Designing a minibinder against a YbjN domain-containing protein

The starting design is a small helical binder that sits across a strand edge and neighbouring helices of its target, a YbjN domain-containing protein from Oscillospiraceae. All structures and binding outcomes here are computed, and none has been tested experimentally.

Target sequence: MIFQATQEIYDAMIAADLKCRIQESDESSAVTAGIRGDNCDFDILFISRDNDADASMRIFNIAKFPADKMPAVCVAVNECNGKYRYLRFTADDDNTVTAAYDFAVNTENIGKSAVELCMRAMNIVDECYPIIMKAIYS

Starting design: QEYQYYNFKQLLLMFLKAFLPDSGNDKEYGNDPRFQRLLSVLSERGLDIADIEDMSDEEAREIIREYMRRQ

This is the structural model for those sequences.
Amino acid sequence: MIFQATQEIYDAMIAADLKCRIQESDESSAVTAGIRGDNCDFDILFISRDNDADASMRIFNIAKFPADKMPAVCVAVNECNGKYRYLRFTADDDNTVTAAYDFAVNTENIGKSAVELCMRAMNIVDECYPIIMKAIYS
Amino acid sequence: QEYQYYNFKQLLLMFLKAFLPDSGNDKEYGNDPRFQRLLSVLSERGLDIADIEDMSDEEAREIIREYMRRQ
Repeated sequence: MIFQATQEIYDAMIAADLKCRIQESDESSAVTAGIRGDNCDFDILFISRDNDADASMRIFNIAKFPADKMPAVCVAVNECNGKYRYLRFTADDDNTVTAAYDFAVNTENIGKSAVELCMRAMNIVDECYPIIMKAIYS
Repeated sequence: QEYQYYNFKQLLLMFLKAFLPDSGNDKEYGNDPRFQRLLSVLSERGLDIADIEDMSDEEAREIIREYMRRQ
């Protein structure tokens, strides 16, 4: 089913002329938008799992790295987390980097907030990408 | 559904459009603090919202960067 926050985010993006995808699965619904930065391209997902009017923002697969680079990438994502608000970066167990943000349940105008967050996330992830790549390839 | 990737200028324009209601007759136009912050960032550079269409992508990125710094 399509949860309420997913529908609100989708409607706000369409109203802003942001072509995006709306998807449903057995346990969740999501909106997906594409970002082309100077340093990287990525997809932003806004995922809802119930009608409590919240959503989780996720940017998966920002980078992939060999297992022996995990310590260096952990240092890099910690640097990114210290420089920017809103997003949190992790070096995940599958050796990929993910960025995340979680909306509070009482977020007013979650659709407008999601559009603003796309703009913020584009800048944050694009600026963090070279930091992460330097850790992988240095 | 058609799916595309957006650059900095496009996202700045989409952000602006998200705070413009369906018509220019909305009495609450310009009251949203996020819209006012964008106007302030533009004004400091001698610009207004009409100038965004003609910006380079690099200029739009600088506007976004400054908008974020005001948090």

The binder's N-terminal loop runs along target Gly34 to Arg36. Its first and fourth helices meet the target helix bearing Glu116, Met119 and Met122. This design serves as the current lead until a mutant outranks it.

The first mutant changes tyrosine 3 to arginine, phenylalanine 8 to leucine and phenylalanine 15 to tryptophan. In predicted binding, it is a large step backward. Binder Arg3 forms a salt bridge with target Asp43, but gives up the tyrosine's strand packing and brings positive charge near target Arg21. Binder Leu8 keeps only target Met122, while Trp15 adds target Val115. The lost packing may outweigh the additions.

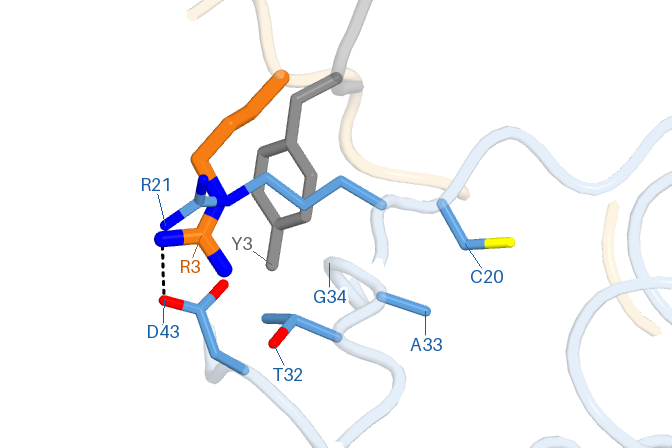
Tyrosine 3 to arginine near target Arg21, Gly34 and Asp43, with old side chains gray, new ones orange and target residues blue. Throughout, dashed lines are the polar contacts of just the one model drawn; the text counts only contacts that most of the models share.

Introducing tyrosine 6 to histidine and phenylalanine 8 to tryptophan is predicted to raise binding. Binder His6 keeps the backbone pairing with target Gly34 and Arg36, and adds packing on Lys19 and a hydrogen bond to the Gly34 backbone. Binder Trp8 still covers target Met122, Asn123 and Asp126, and hydrogen-bonds to Asp38. Both new rings offer an NH donor, which plausibly suits these partly polar sites. Both mutations carry forward in the current lead.

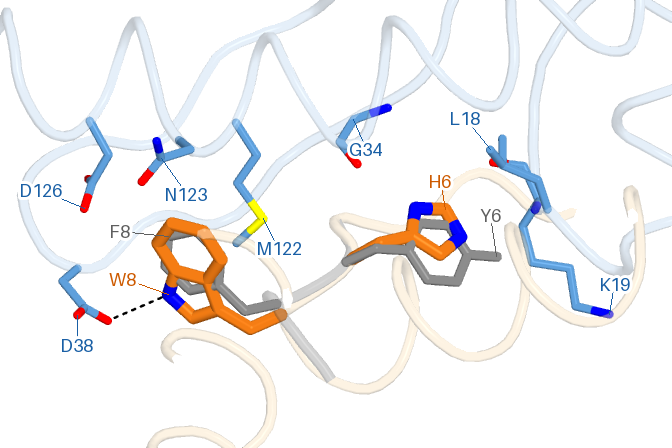
Tyrosine 6 to histidine and phenylalanine 8 to tryptophan, near target Lys19, Gly34, Asp38 and Met122.

With glutamine 1 to isoleucine, tryptophan 8 to histidine and leucine 12 to methionine, the binder likely ranks below the current lead. Binder positions 1 and 12 only graze the target before and after. Suspicion falls on the smaller His8, which retains target Met122 but loses Asp38, Asn123 and Asp126.

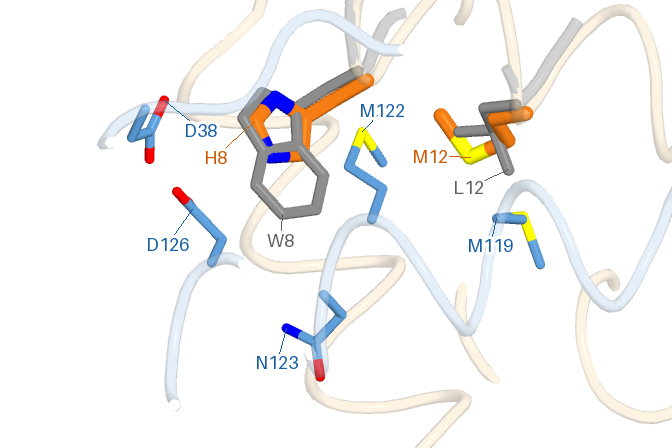
Tryptophan 8 to histidine and leucine 12 to methionine, near target Asp38, Met119 and Met122.

The computed binding call for leucine 11 to arginine, phenylalanine 19 to tyrosine and tyrosine 67 to tryptophan is a large loss. Binder Arg11 loses target Ile35 and puts charge in a hydrophobic patch, a likely reason the pose shifts. Binder Tyr19 gains a hydrogen bond to target Glu116, while Trp67 loses one.

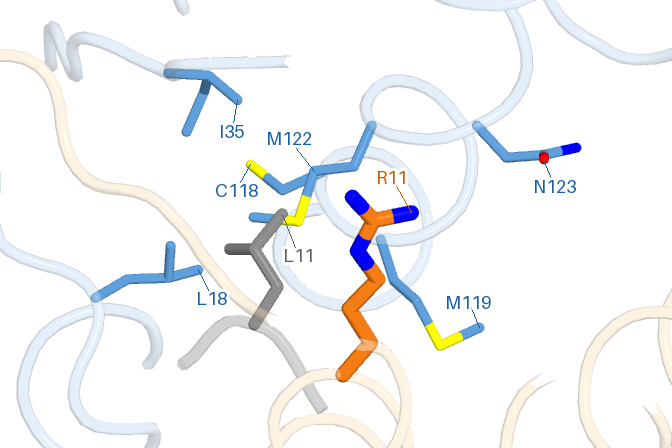
Leucine 11 to arginine, near target Ile35, Met119 and Met122.

Changing glutamate 2 to glutamine, tyrosine 67 to phenylalanine and glutamine 71 to arginine appears to impair modelled binding. Binder position 2 remains peripheral. Without a hydroxyl, Phe67 loses target Glu116 and keeps only Met119. Binder Arg71 loses the hold on target Arg85, perhaps through like-charge repulsion.

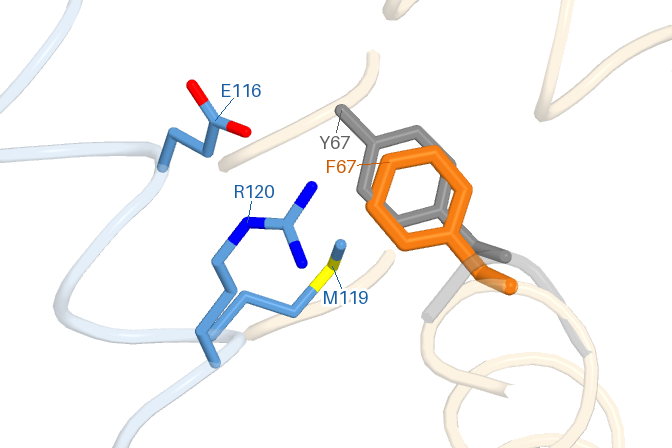
Tyrosine 67 to phenylalanine, near target Glu116, Met119 and Arg120.

For predicted binding, tyrosine 5 to phenylalanine, leucine 11 to glutamine and alanine 18 to valine together are a major setback. The model cannot place this mutant reliably, so only the old contacts offer clues. Phe5 lacks the hydroxyl that bonded to target Asp43, Gln11 brings polarity to a site facing target Ile35 and Met122, and Val18 might crowd target Val115.

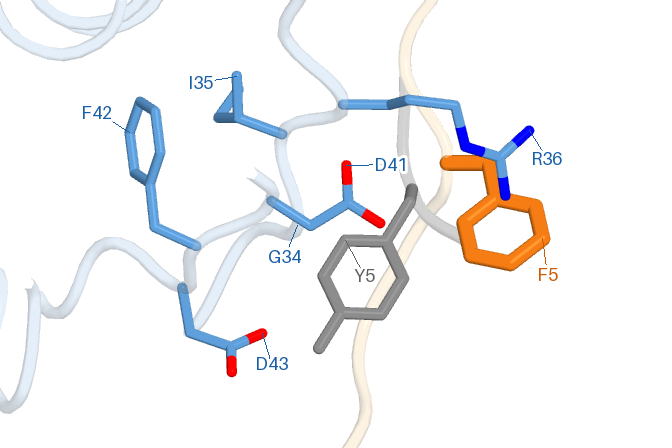
Tyrosine 5 to phenylalanine, overlaid on the current lead's pose near target Ile35, Arg36 and Asp43.

Introducing tyrosine 3 to tryptophan, methionine 14 to phenylalanine and isoleucine 64 to valine is expected to lower binding. Binder Trp3 still bonds to target Asp43 but loses the hydrogen bonds to the Ala33 and Gly34 backbone. Neighbouring binder Tyr5 loses Asp43, suggesting that the larger ring disturbs the loop. Binder Phe14 adds target Asp17, and Val64 stays on target Met119.

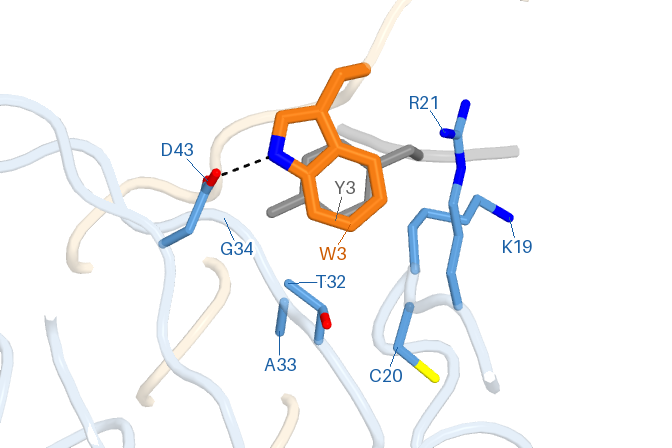
Tyrosine 3 to tryptophan, near target Ala33, Gly34 and Asp43.

With arginine 37 to asparagine and tyrosine 67 to phenylalanine, the binder probably places behind the current lead. Asn37 removes a like charge near target Arg120, which ought to help, but makes no lasting contact. Binder Phe67 again loses target Glu116, strengthening the inference that the hydroxyl matters.

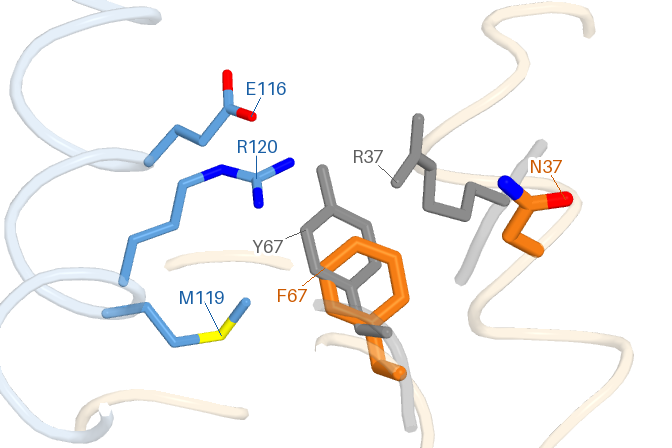
Tyrosine 67 to phenylalanine and arginine 37 to asparagine, near target Glu116, Met119 and Arg120.

The predicted call for tyrosine 5 to arginine, phenylalanine 19 to valine and tyrosine 67 to asparagine is a heavy loss of binding. No dependable pose emerges. The mutant removes aromatic rings that lay against the target's strands, Lys112 and Met119 respectively, and their separate costs are unknown.

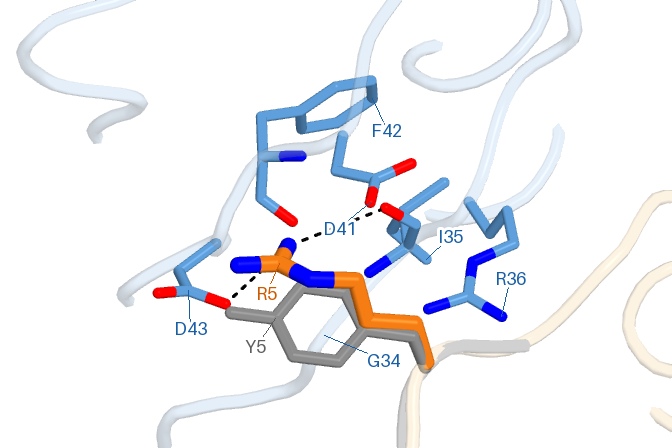
Tyrosine 5 to arginine, near target Ile35, Arg36 and Asp43.

Pairing arginine 34 to asparagine with isoleucine 64 to valine appears to weaken computed binding. Binder Asn34 replaces a salt bridge to target Glu116 with a hydrogen bond, giving up charge complementarity. Binder Val64 still touches target Met119, but with less hydrophobic surface. Either could be responsible.

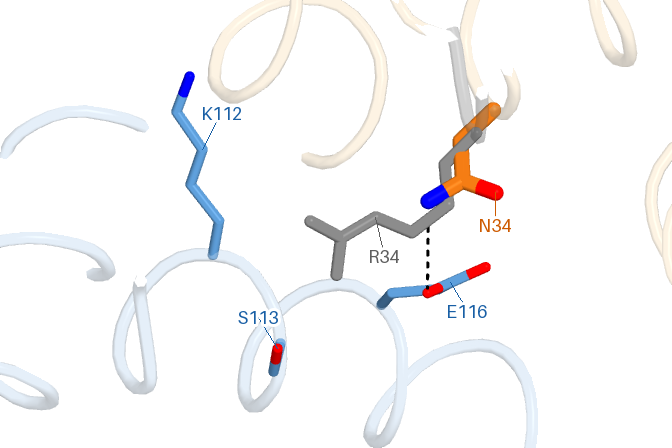
Arginine 34 to asparagine, near target Lys112, Ser113 and Glu116.

In modelled binding, arginine 61 to asparagine with isoleucine 64 to serine is a long step back. Binder Asn61 has only a hydrogen bond to target Asp38 where arginine made a salt bridge. Binder Ser64 remains against target Met119, but a small polar side chain is probably a poor partner for methionine.

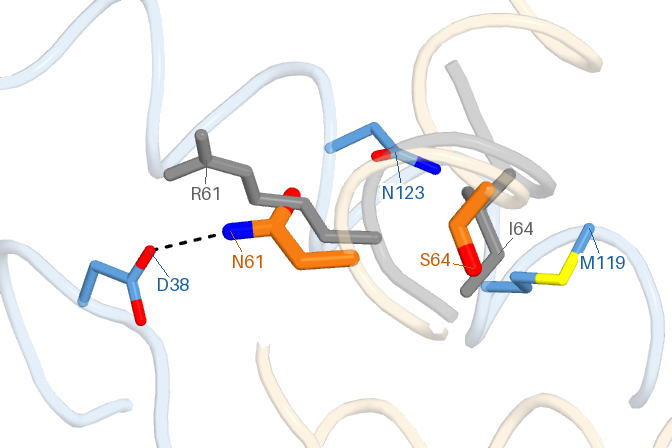
Isoleucine 64 to serine and arginine 61 to asparagine, near target Asp38, Met119 and Asn123.

Introducing glutamine 1 to serine, methionine 14 to alanine and glutamine 71 to asparagine is predicted to strengthen binding. Binder Ser1 turns a glancing contact into a hydrogen bond with the target Cys20 backbone, and Asn71 holds target Arg85 through its own backbone. Binder Ala14 still touches target Ala16 and Leu18, while binder Leu11 gains target Met119. Less bulk may let the helix settle, though no single mutation can claim the gain. This mutant becomes the current lead.

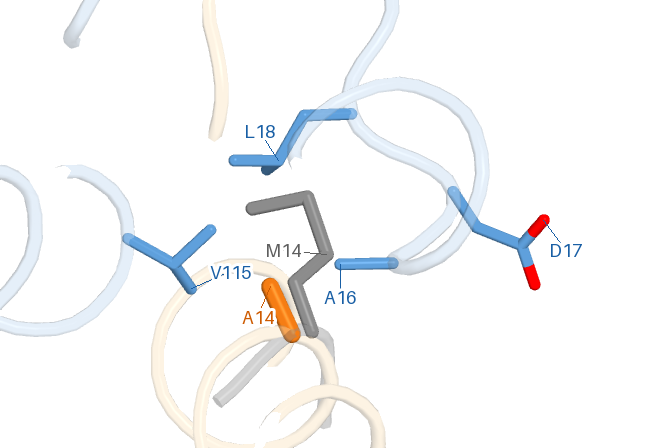
Methionine 14 to alanine, near target Ala16, Asp17 and Leu18.

With tryptophan 8 to lysine and methionine 68 to leucine, the binder likely ranks alongside the current lead, which stays in place. Binder Lys8 loses target Asn123 and Asp126 but keeps Met122 and forms a salt bridge with Asp38, which may compensate. Binder Leu68 retains target Arg120 and Asn123 but loses Ile124.

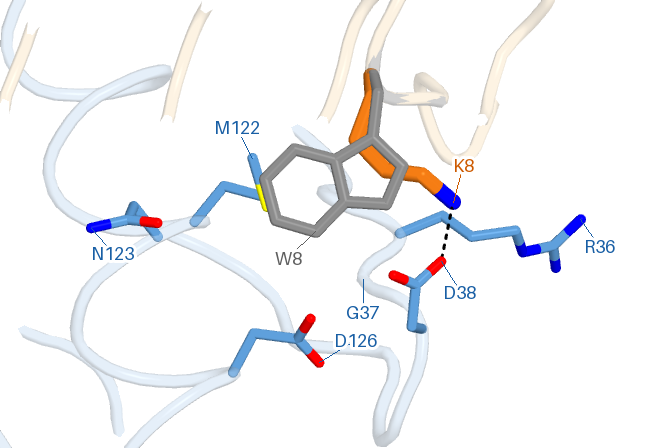
Tryptophan 8 to lysine, near target Asp38, Met122 and Asp126.

The computed binding call for tyrosine 3 to asparagine and arginine 65 to lysine is essentially no change, and neither is kept. Binder Asn3 packs less widely but hydrogen-bonds to target Arg21, Thr32 and Asp43, so polar contacts can apparently stand in for the ring. Binder Lys65 preserves the salt bridge to target Glu127.

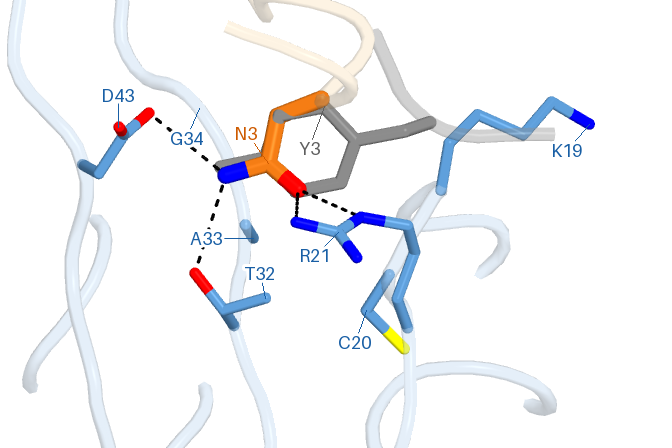
Tyrosine 3 to asparagine, near target Arg21, Thr32 and Asp43.

Combining leucine 11 to isoleucine with phenylalanine 15 to aspartate appears to impair predicted binding severely. The model finds no trustworthy placement. Binder Phe15 had covered target Glu116 and Met119, so aspartate would remove packing and put acid beside acid. Ile11 may also fit differently, but its effect is not isolated.

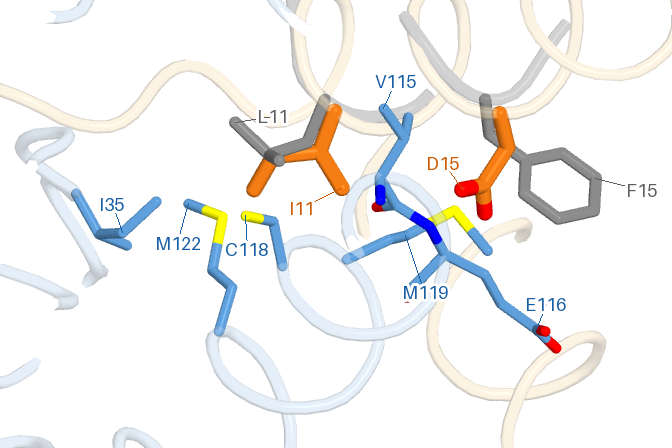
Leucine 11 to isoleucine and phenylalanine 15 to aspartate, overlaid on the current lead's pose near target Ile35, Glu116 and Met119.

In terms of predicted binding, leucine 11 to tyrosine, leucine 12 to valine and methionine 68 to aspartate are a sharp step backward. Binder Tyr11 keeps leucine's partners and adds target Leu18, while Val12 stays marginal. Binder Asp68 loses target Ile124 but gains a salt bridge to Arg120 and a hydrogen bond to Asn123. These contacts do not explain the drop, though crowding or burial of polar groups might.

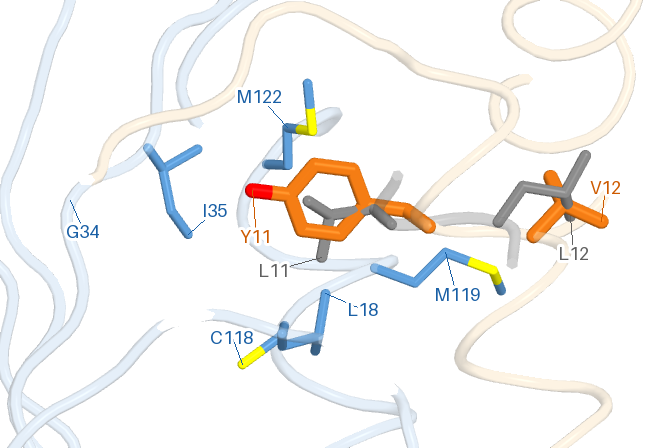
Leucine 11 to tyrosine and leucine 12 to valine, near target Leu18, Ile35 and Met122.

Introducing alanine 14 to arginine and lysine 17 to glutamate is expected to reduce binding. Binder Glu17 loses the salt bridge to target Asp17 and places a like charge nearby. Binder Arg14 takes over that bridge but loses target Ala16, and the exchange seems not to pay.

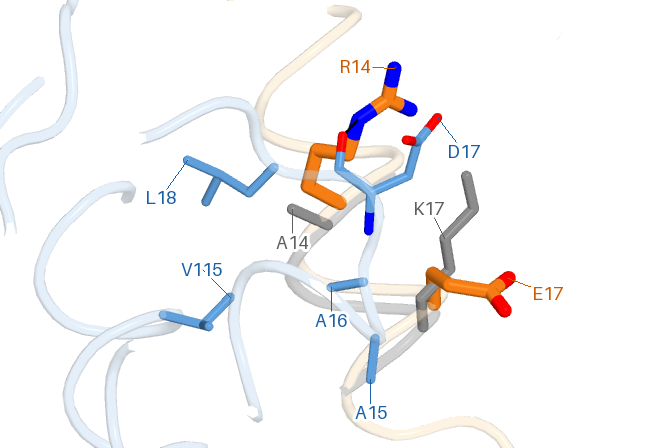
Alanine 14 to arginine and lysine 17 to glutamate, near target Ala16, Asp17 and Leu18.

The best design overall carries glutamine 1 to serine, tyrosine 6 to histidine, phenylalanine 8 to tryptophan, methionine 14 to alanine and glutamine 71 to asparagine. It is predicted to bind far better than the start, with a confidently modelled interface.

Final design: SEYQYHNWKQLLLAFLKAFLPDSGNDKEYGNDPRFQRLLSVLSERGLDIADIEDMSDEEAREIIREYMRRN

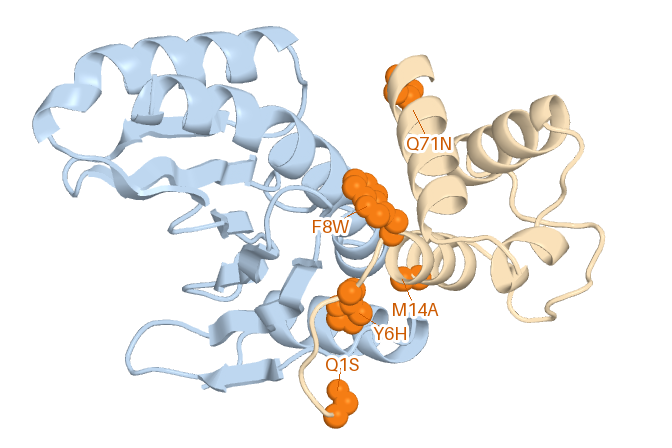
The final complex, with the target pale blue, the binder pale orange and side chains that differ from the start as orange spheres.

The predictions favor a binder that pairs with the target's strand edge while covering the adjacent hydrophobic patch, although every mutation was judged in combination. In the binder's loop, they favor Tyr5 bonding to target Asp43, His6 along the target backbone, and tyrosine or asparagine at position 3. On the first helix, they favor Leu11 against target Ile35 and Met122, Phe15 over target Met119, and a small residue at position 14. Binder position 8 suits tryptophan or lysine, long enough to reach target Asp38 while touching Met122.

Elsewhere they favor hydrophobic side chains at binder positions 64 and 68, and the Tyr67 hydroxyl for target Glu116. Positive charge at binder positions 17, 34, 61 and 65 matches target Asp17, Glu116, Asp38 and Glu127 respectively. They argue against replacing binder Leu11, putting polar groups against target Met119, and trading broad packing for a salt bridge beside a like charge.